# Tuning a minibinder against an OmpA family protein

The target is an OmpA family protein from an unclassified Mesorhizobium, and the sequence used here may be just one domain of it. Its binding site combines an exposed strand edge with the face of a neighboring helix.

Target sequence: MVIHFGTGSSTILPKDREVLDQASRAFNEGKPQVMIVAGSADRAGTPAQNLLLSQRRATAVLKALLDRGLPVDRFQVLAKGETELAVPTEEGIAEPENRRVEITWR

Starting binder, 63 residues: DPNDPNEPTVVFLDKEEVAKITDEEFARLEEEAKRNQSYTQMLYPMAVRTMRDYLARRKAAAQ

Computed backbone of the complex, before any changes:
């Protein structure tokens, strides 16, 4: 499950709430012990700005998952900044696929 | 390097353990992260605050 973000943004858009609904349905079927939330940024900003941005993205999605009242007690939250990119790019390159939060579970 | 912005950060949260954190302990956690100016240490207080806010809202709703 993946939520994408605008440049410099950590705002979850109304259209992306369907991804959160899909995550909630998948949880109810699988009943995982741990939800995993991993935030990423593209390389358009500095590494420090992008690490902070990835932290904000990950915590915004964490809040949204918690607000849905899923009966999971444990979360693993990751902030990757501009590393481990979904689409490898050179420094300074904007890439919408890299502006994301990945929601997984185990 | 704890201030390397190219090093991914990972935190682990458990609702029961976060619920045990007092206001005073959390204030020290946030102050320590700010004092150390560590990119990797900022995620934990951000995530803990998010979960603490959720637990408080849930408690209020149960009233």
């Amino acid at each position: 499950m993946v939520i994408h973000f605008g440049t410099g943004s950590s705002t979850i858009l109304p259209k992306d709430r369907e991804v959160l609904d899909q995550a909630s349905r998948a949880f109810n079927e699988g009943k995982p012990q741990v939800m995993i939330v991993a935030g990423s940024a593209d390389r358009a900003g500095t590494p420090a700005q992008n690490l902070l941005l990835s932290q904000r993205r990950a915590t915004a999605v964490l809040k949204a998952l918690l607000d849905r009242g899923l009966p999971v007690d444990r979360f693993q939250v990751l902030a990757k900044g501009e590393t481990e990119l979904a689409v490898p790019t050179e420094e300074g390159i904007a890439e919408p696929e890299n502006r994301r939060v990945e929601i997984t579970w185990r | 390097d704890p201030n390397d912005p190219n090093e991914p950060t990972v935190v682990f949260l458990d609702k029961e353990e976060v619920a045990k954190i007092t206001d005073e302990e959390f204030a020290r956690l946030e102050e320590e992260a700010k004092r150390n100016q560590s990119y990797t240490q900022m995620l934990y207080p951000m995530a803990v605050r998010t979960m603490r806010d959720y637990l408080a809202r849930r408690k209020a709703a149960a009233q």

Binder residues 9–14 form a strand that pairs with the target's strand, hydrogen-bonding to the backbone of F75, V77 and A79. The binder's third helix lies along the target helix, from A48 to D67.

Every structure and binding change here is a computational prediction, not an experimental observation. Each candidate makes a few replacements in the parent, the best design so far, and is compared with it.

## P8E+L43G+A47R

Predicted affinity falls sharply with P8E+L43G+A47R, and no reliable complex emerges. In the parent, binder P8 rests on target K80, L43 sits against target Q55, V77 and L78, and A47 grazes target T59 and L62. Glycine probably leaves a hollow where helix and strand meet, while arginine may crowd the helix interface.

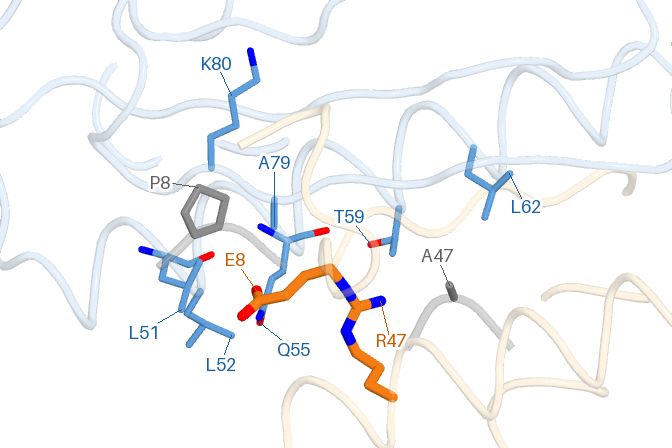
P8E and A47R laid onto the parent's pose near target T59, L62 and K80, with old side chains gray, new ones orange and target residues blue. Dashes in these pictures mark polar contacts in a single prediction; a bond that most other predictions lack is treated as absent in the text.

## T50D+Y54H

T50D+Y54H is expected to hurt. Both positions lie on the binder's third helix. Aspartate keeps threonine's contact with target K63 but loses L62, and a charge is plausibly unwelcome beside that leucine. Histidine stays on target L66 and adds a hydrogen bond to its backbone, which does not rescue the pair.

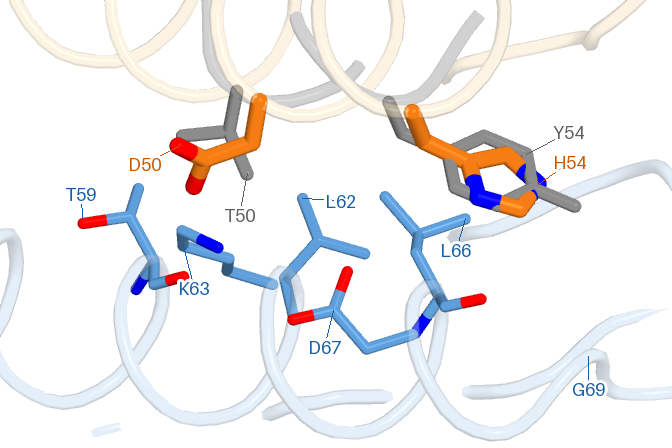
T50D and Y54H with target L62, K63, L66 and D67.

## E7K+L43K+Y54R

With E7K+L43K+Y54R, predicted affinity is much lower, and the binder's placement becomes uncertain. Binder E7 only brushes target L51 in the parent, but L43 and Y54 cover hydrophobic surface at target V77, L78 and L66. Putting charges on those patches is the likely problem.

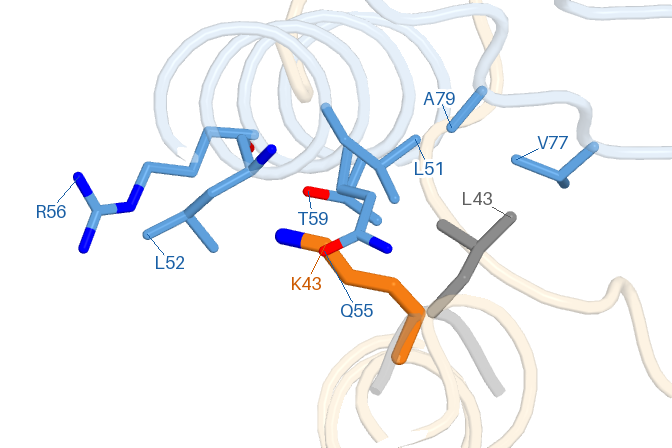
L43K laid onto the parent's pose near target Q55, V77 and A79.

## N6V+L43E

N6V+L43E is expected to hurt badly. Valine in the binder's opening loop settles against target P47 and L51, though neighboring P5 loses its contacts. Glutamate at 43 keeps only target Q55, giving up V77 and L78. This suggests that the target's strand needs a nonpolar partner here.

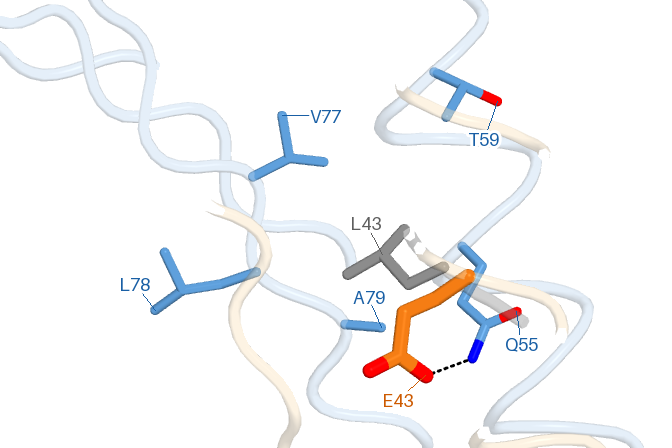
L43E with target Q55, V77 and L78.

## L13M+D14E+Y54R

Predicted affinity drops steeply for L13M+D14E+Y54R, which yields no dependable pose. In the parent, binder L13 pairs with the backbone of target F75, and D14 lies against target R74. Both strand replacements are chemically mild, so suspicion falls on arginine displacing the ring over target L66, although it is not tested alone.

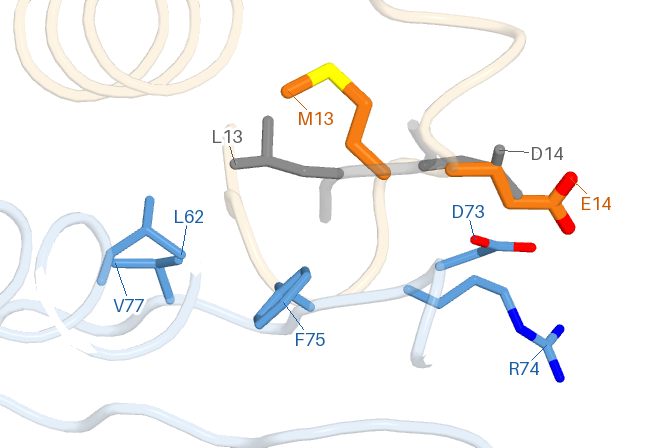
L13M and D14E laid onto the parent's pose near target D73, R74 and F75.

## F12Y+K15D+R57I

F12Y+K15D+R57I is expected to do severe harm, and the complex cannot be placed with confidence. The parent's F12 rests on target Q76, its K15 hydrogen-bonds to the backbone of target L70 and V72, and its R57 forms a salt bridge with target D67. Isoleucine cannot make that bridge, and aspartate at 15 may be repelled by target D73.

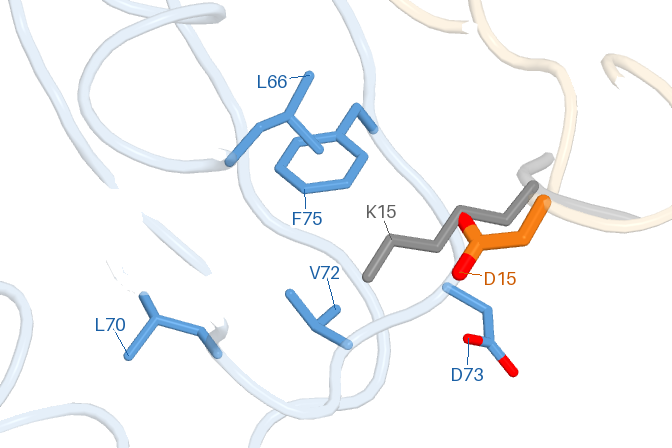
K15D laid onto the parent's pose near target L70, V72 and D73.

## L13F+L43I

Predicted affinity is far lower with L13F+L43I. Phenylalanine keeps the strand pairing and adds packing against target L62, F75 and V77. Isoleucine trades target L78 for A79, and binder V11 stops packing on target V77. The contacts alone don't explain so large a drop, though a bulky ring and a β-branched side chain may fit this space poorly.

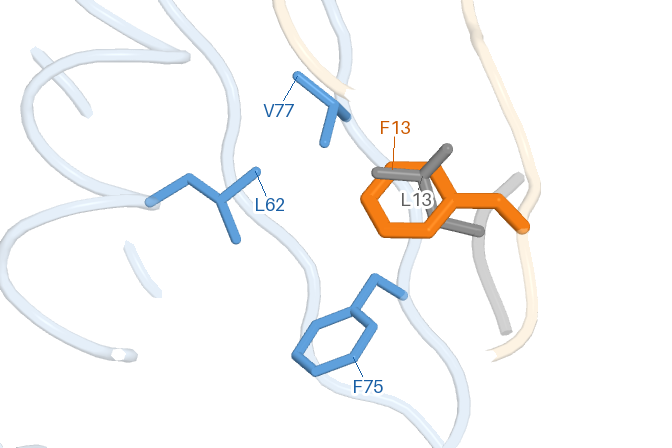
L13F with target L62, F75 and V77.

## F12Y+M51Y

F12Y+M51Y lowers predicted affinity. Tyrosine at 12 lies on target Q76 as phenylalanine does. On the binder's third helix, M51 spans target L66 and F75, whereas its replacement reaches only L66. Binder L13 picks up F75, but K15 loses its hydrogen bond to target V72. Flexible methionine may suit this recess better than a rigid ring.

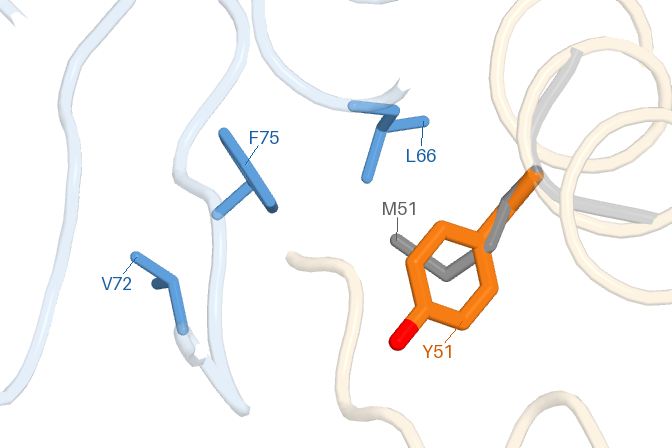
M51Y with target L66, V72 and F75.

## V10E+V11D+Y54F

V10E+V11D+Y54F is expected to hurt greatly and gives no trustworthy pose. The parent's V10 touches target Q76 and L78, while V11 both pairs with and packs against target V77. Aspartate is a poor strand former and would put a charge against that valine, making V11D a likelier culprit than the loss of a hydroxyl at 54.

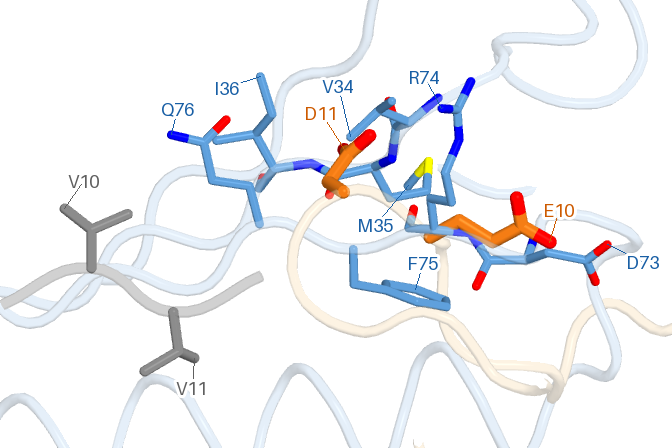
V10E and V11D laid onto the parent's pose near target R74, F75 and Q76.

## P5R+Y54F

P5R+Y54F leaves predicted affinity about level, so the parent stays. Arginine in the binder's opening loop only skims target P47, where proline packs on both P47 and A48. Phenylalanine still covers target L66. Neither the proline's contacts nor the tyrosine's hydroxyl appears essential.

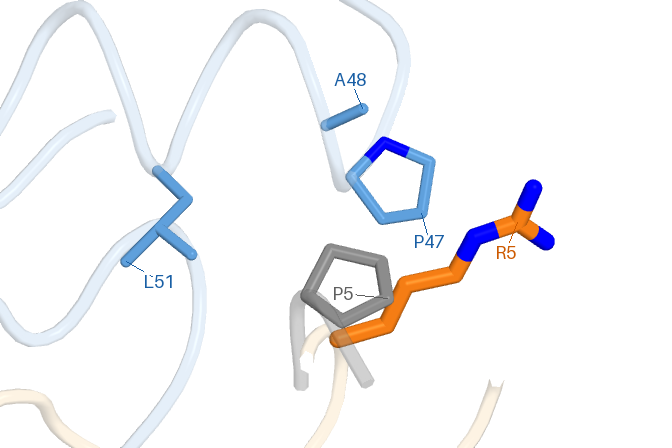
P5R with target P47, A48 and L51.

## P5A+T50S+Y54R

Predicted affinity is much lower for P5A+T50S+Y54R. Alanine keeps target P47 and A48 and adds L51. Serine, lacking threonine's methyl group, loses target L62. Arginine still touches target L66 and hydrogen-bonds to its backbone. The likely cost is poorer hydrophobic cover for the target helix, which a new salt bridge from binder D14 to target R74 does not repay.

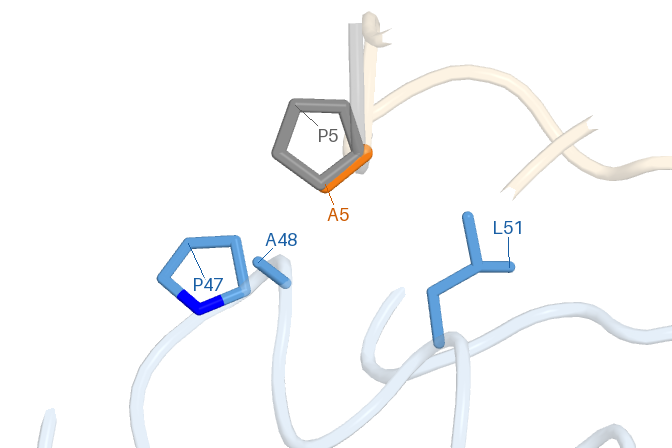
P5A with target P47, A48 and L51.

## K15I+Y39F+Y54F

K15I+Y39F+Y54F is expected to make little difference. At the start of the binder's first helix, isoleucine gives up lysine's hydrogen bonds to target L70 and V72, but keeps the backbone bond to D73 and packs on F75. Binder F39 adds target L51, and F54 touches both L66 and D67. New packing may offset the lost polar contacts, so lysine is not indispensable at 15.

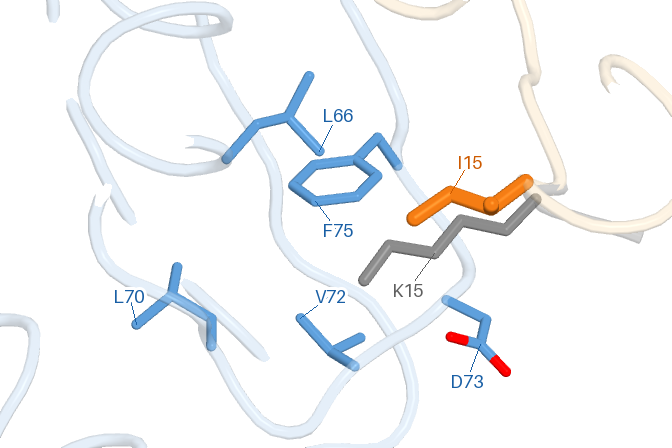
K15I with target L70, V72, D73 and F75.

## N6V+D14E

Predicted affinity holds roughly steady with N6V+D14E. Valine packs on target P47, while binder P5 lets go of P47 and A48. The longer glutamate forms a salt bridge with target R74, without a net gain. Since this pair is tolerated, the earlier losses involving these replacements point toward their companions, especially L43E.

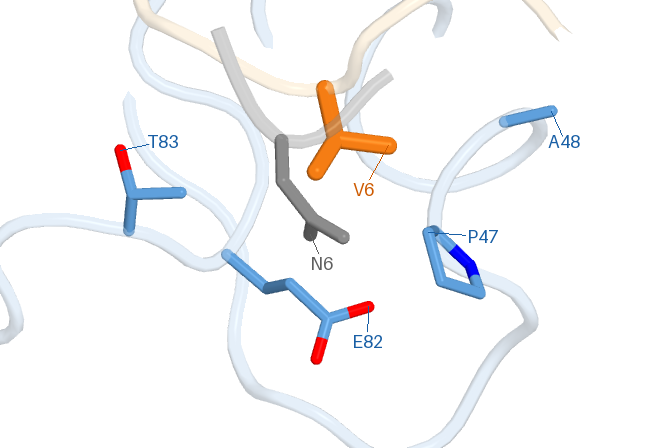
N6V with target P47, A48, E82 and T83.

## E7M+M51Q+R57Q

E7M+M51Q+R57Q is expected to hurt considerably. Methionine in the binder's loop finds no stable partner. Glutamine at 51 loses target F75 and scarcely reaches L66. Glutamine at 57 removes a like-charge encounter with target K63, but also the salt bridge to D67. Losing both hydrophobic packing and a charge pair plausibly explains the result.

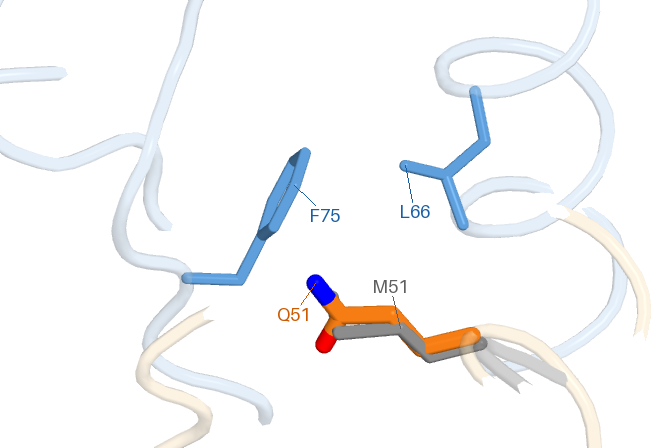
M51Q with target L66 and F75.

## V10N+L29I+K59A

V10N+L29I+K59A has essentially no effect on predicted affinity. Asparagine keeps valine's contacts with target Q76 and L78 and adds a hydrogen bond to Q76. Binder positions 29 and 59 make no lasting target contact before or after. Position 10 seems able to take a polar side chain.

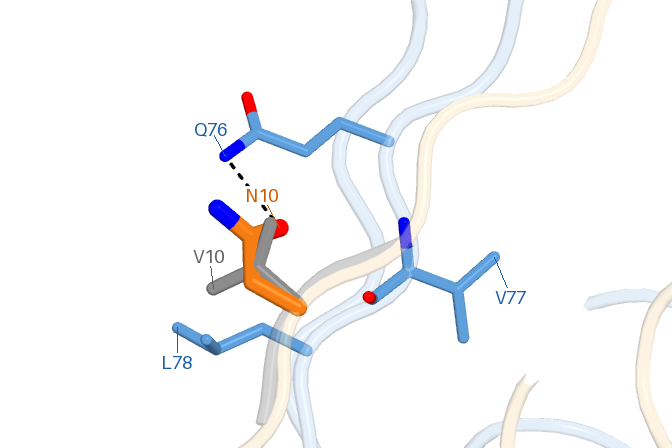
V10N with target Q76, V77 and L78.

## P8A+L43I+R57Y

With P8A+L43I+R57Y, predicted affinity is lower. Alanine still meets target K80, but tyrosine abandons the salt bridge to target D67. Isoleucine again shifts from target L78 to A79, and binder V11 again loses its packing on target V77. That repeat suggests shape matters at 43, as well as hydrophobicity.

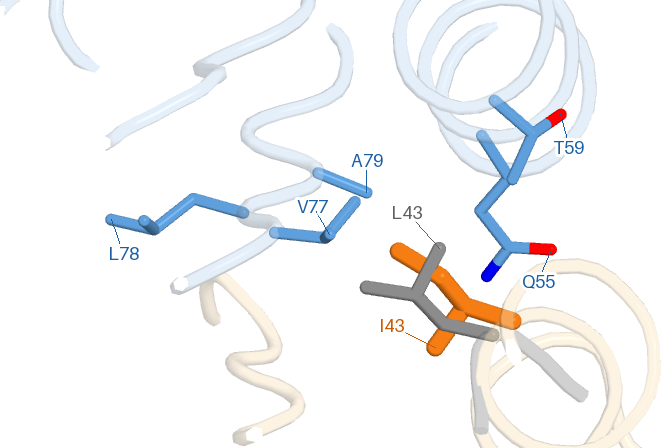
L43I with target Q55, V77, L78 and A79.

## V10R+E16K+T50V

V10R+E16K+T50V is expected to help, and this candidate becomes the parent. Arginine keeps target L78, though it loses Q76 in this model. Binder E16 has no steady partner, whereas K16 forms a salt bridge with target D73. Valine keeps threonine's contacts with target L62 and K63 while exchanging a hydroxyl for a methyl. The charge pair and the more hydrophobic contact are both plausible contributors, but neither is isolated.

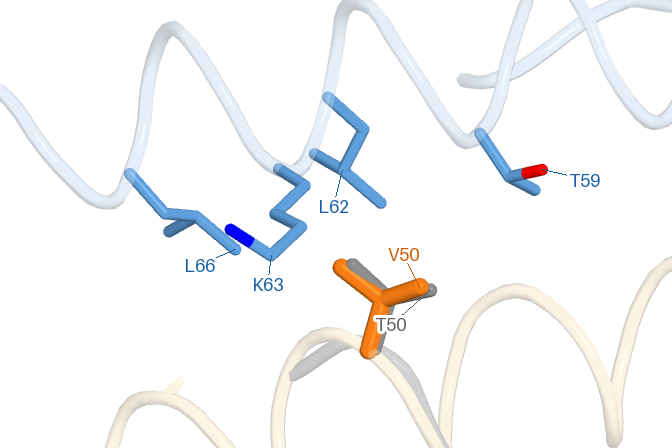
T50V with target T59, L62, K63 and L66.

## P45L+R58K

Added to the new parent, P45L+R58K raises predicted affinity, and both replacements are kept. Neither position on the binder's third helix holds a target contact, before or after. Elsewhere, binder T9 gains a hydrogen bond to target Q55, and Y39 leaves target A48. Proline disrupts helical hydrogen bonding, so leucine may steady the helix that presents L43 and M46, though that is only an inference.

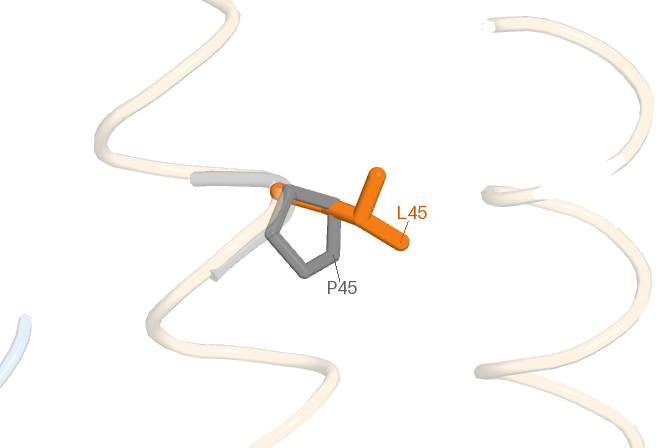
P45L, with no target residue close enough to be drawn.

## F26L+S38D

F26L+S38D is expected to hurt, so the parent is retained. Binder position 26 lies in the second helix and 38 in the loop before the third, and neither has a steady target contact in either design. The interface contacts offer no explanation, and the cause may lie in the binder's own fold.

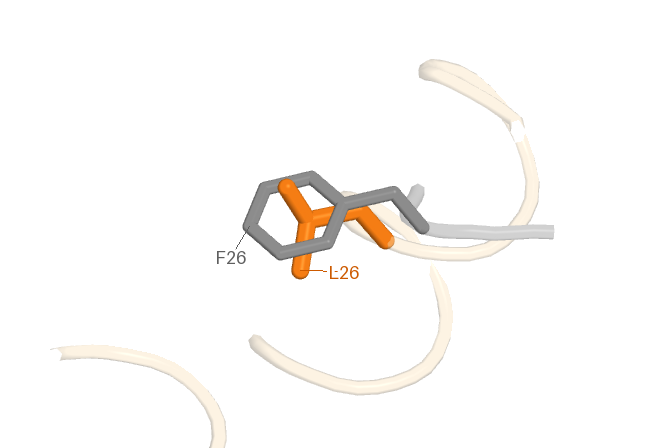
F26L, with no target residue near enough to show.

## The design with V10R+E16K+P45L+T50V+R58K

The best design overall carries V10R+E16K+P45L+T50V+R58K. Its predicted affinity is higher than that of the starting binder, and its interface is modelled with confidence.

Final sequence: DPNDPNEPTRVFLDKKEVAKITDEEFARLEEEAKRNQSYTQMLYLMAVRVMRDYLARKKAAAQ

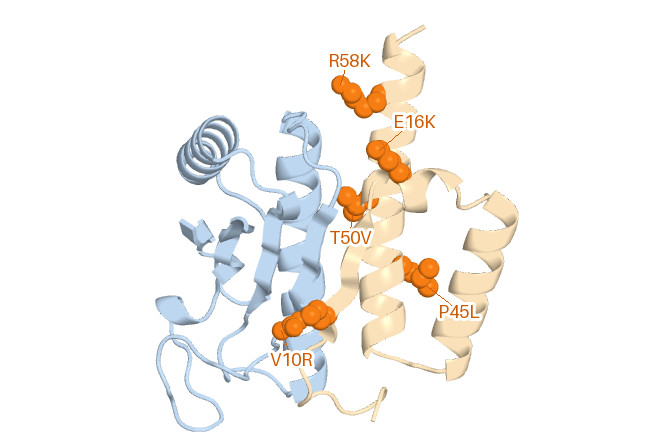
The whole final complex, with the target pale blue, the binder pale orange and side chains that differ from the start as orange spheres.

## What this target wants

The predictions favor a binder strand that pairs with the target's exposed edge, with binder T9, V11 and L13 bonding to target A79, V77 and F75. Valine at 11 and leucine at 13 are the safest choices, while position 10 accepts asparagine or arginine. Just past the strand, they favor lysine at 16 facing target D73. Lysine or isoleucine serves at 15, where an acid is best avoided.

Along the third helix, they favor well-fitted hydrophobic side chains: leucine at 43 against target Q55, V77 and L78, valine at 50 against L62 and K63, methionine at 51 between L66 and F75, and tyrosine or phenylalanine at 54 over L66. Binder Y39 and M46 also pack along the target helix, and R57 pairs with target D67. Behind this face, leucine is preferred to proline at 45.

Every candidate that replaces binder L43, M51 or R57 has lower predicted affinity, as does every one with aspartate or serine at 50, or histidine or arginine at 54. Because replacements come in groups, these are patterns and not individual verdicts. Overall, the predictions favor keeping charges out of the hydrophobic center and pairing them with the target's acids at the rim.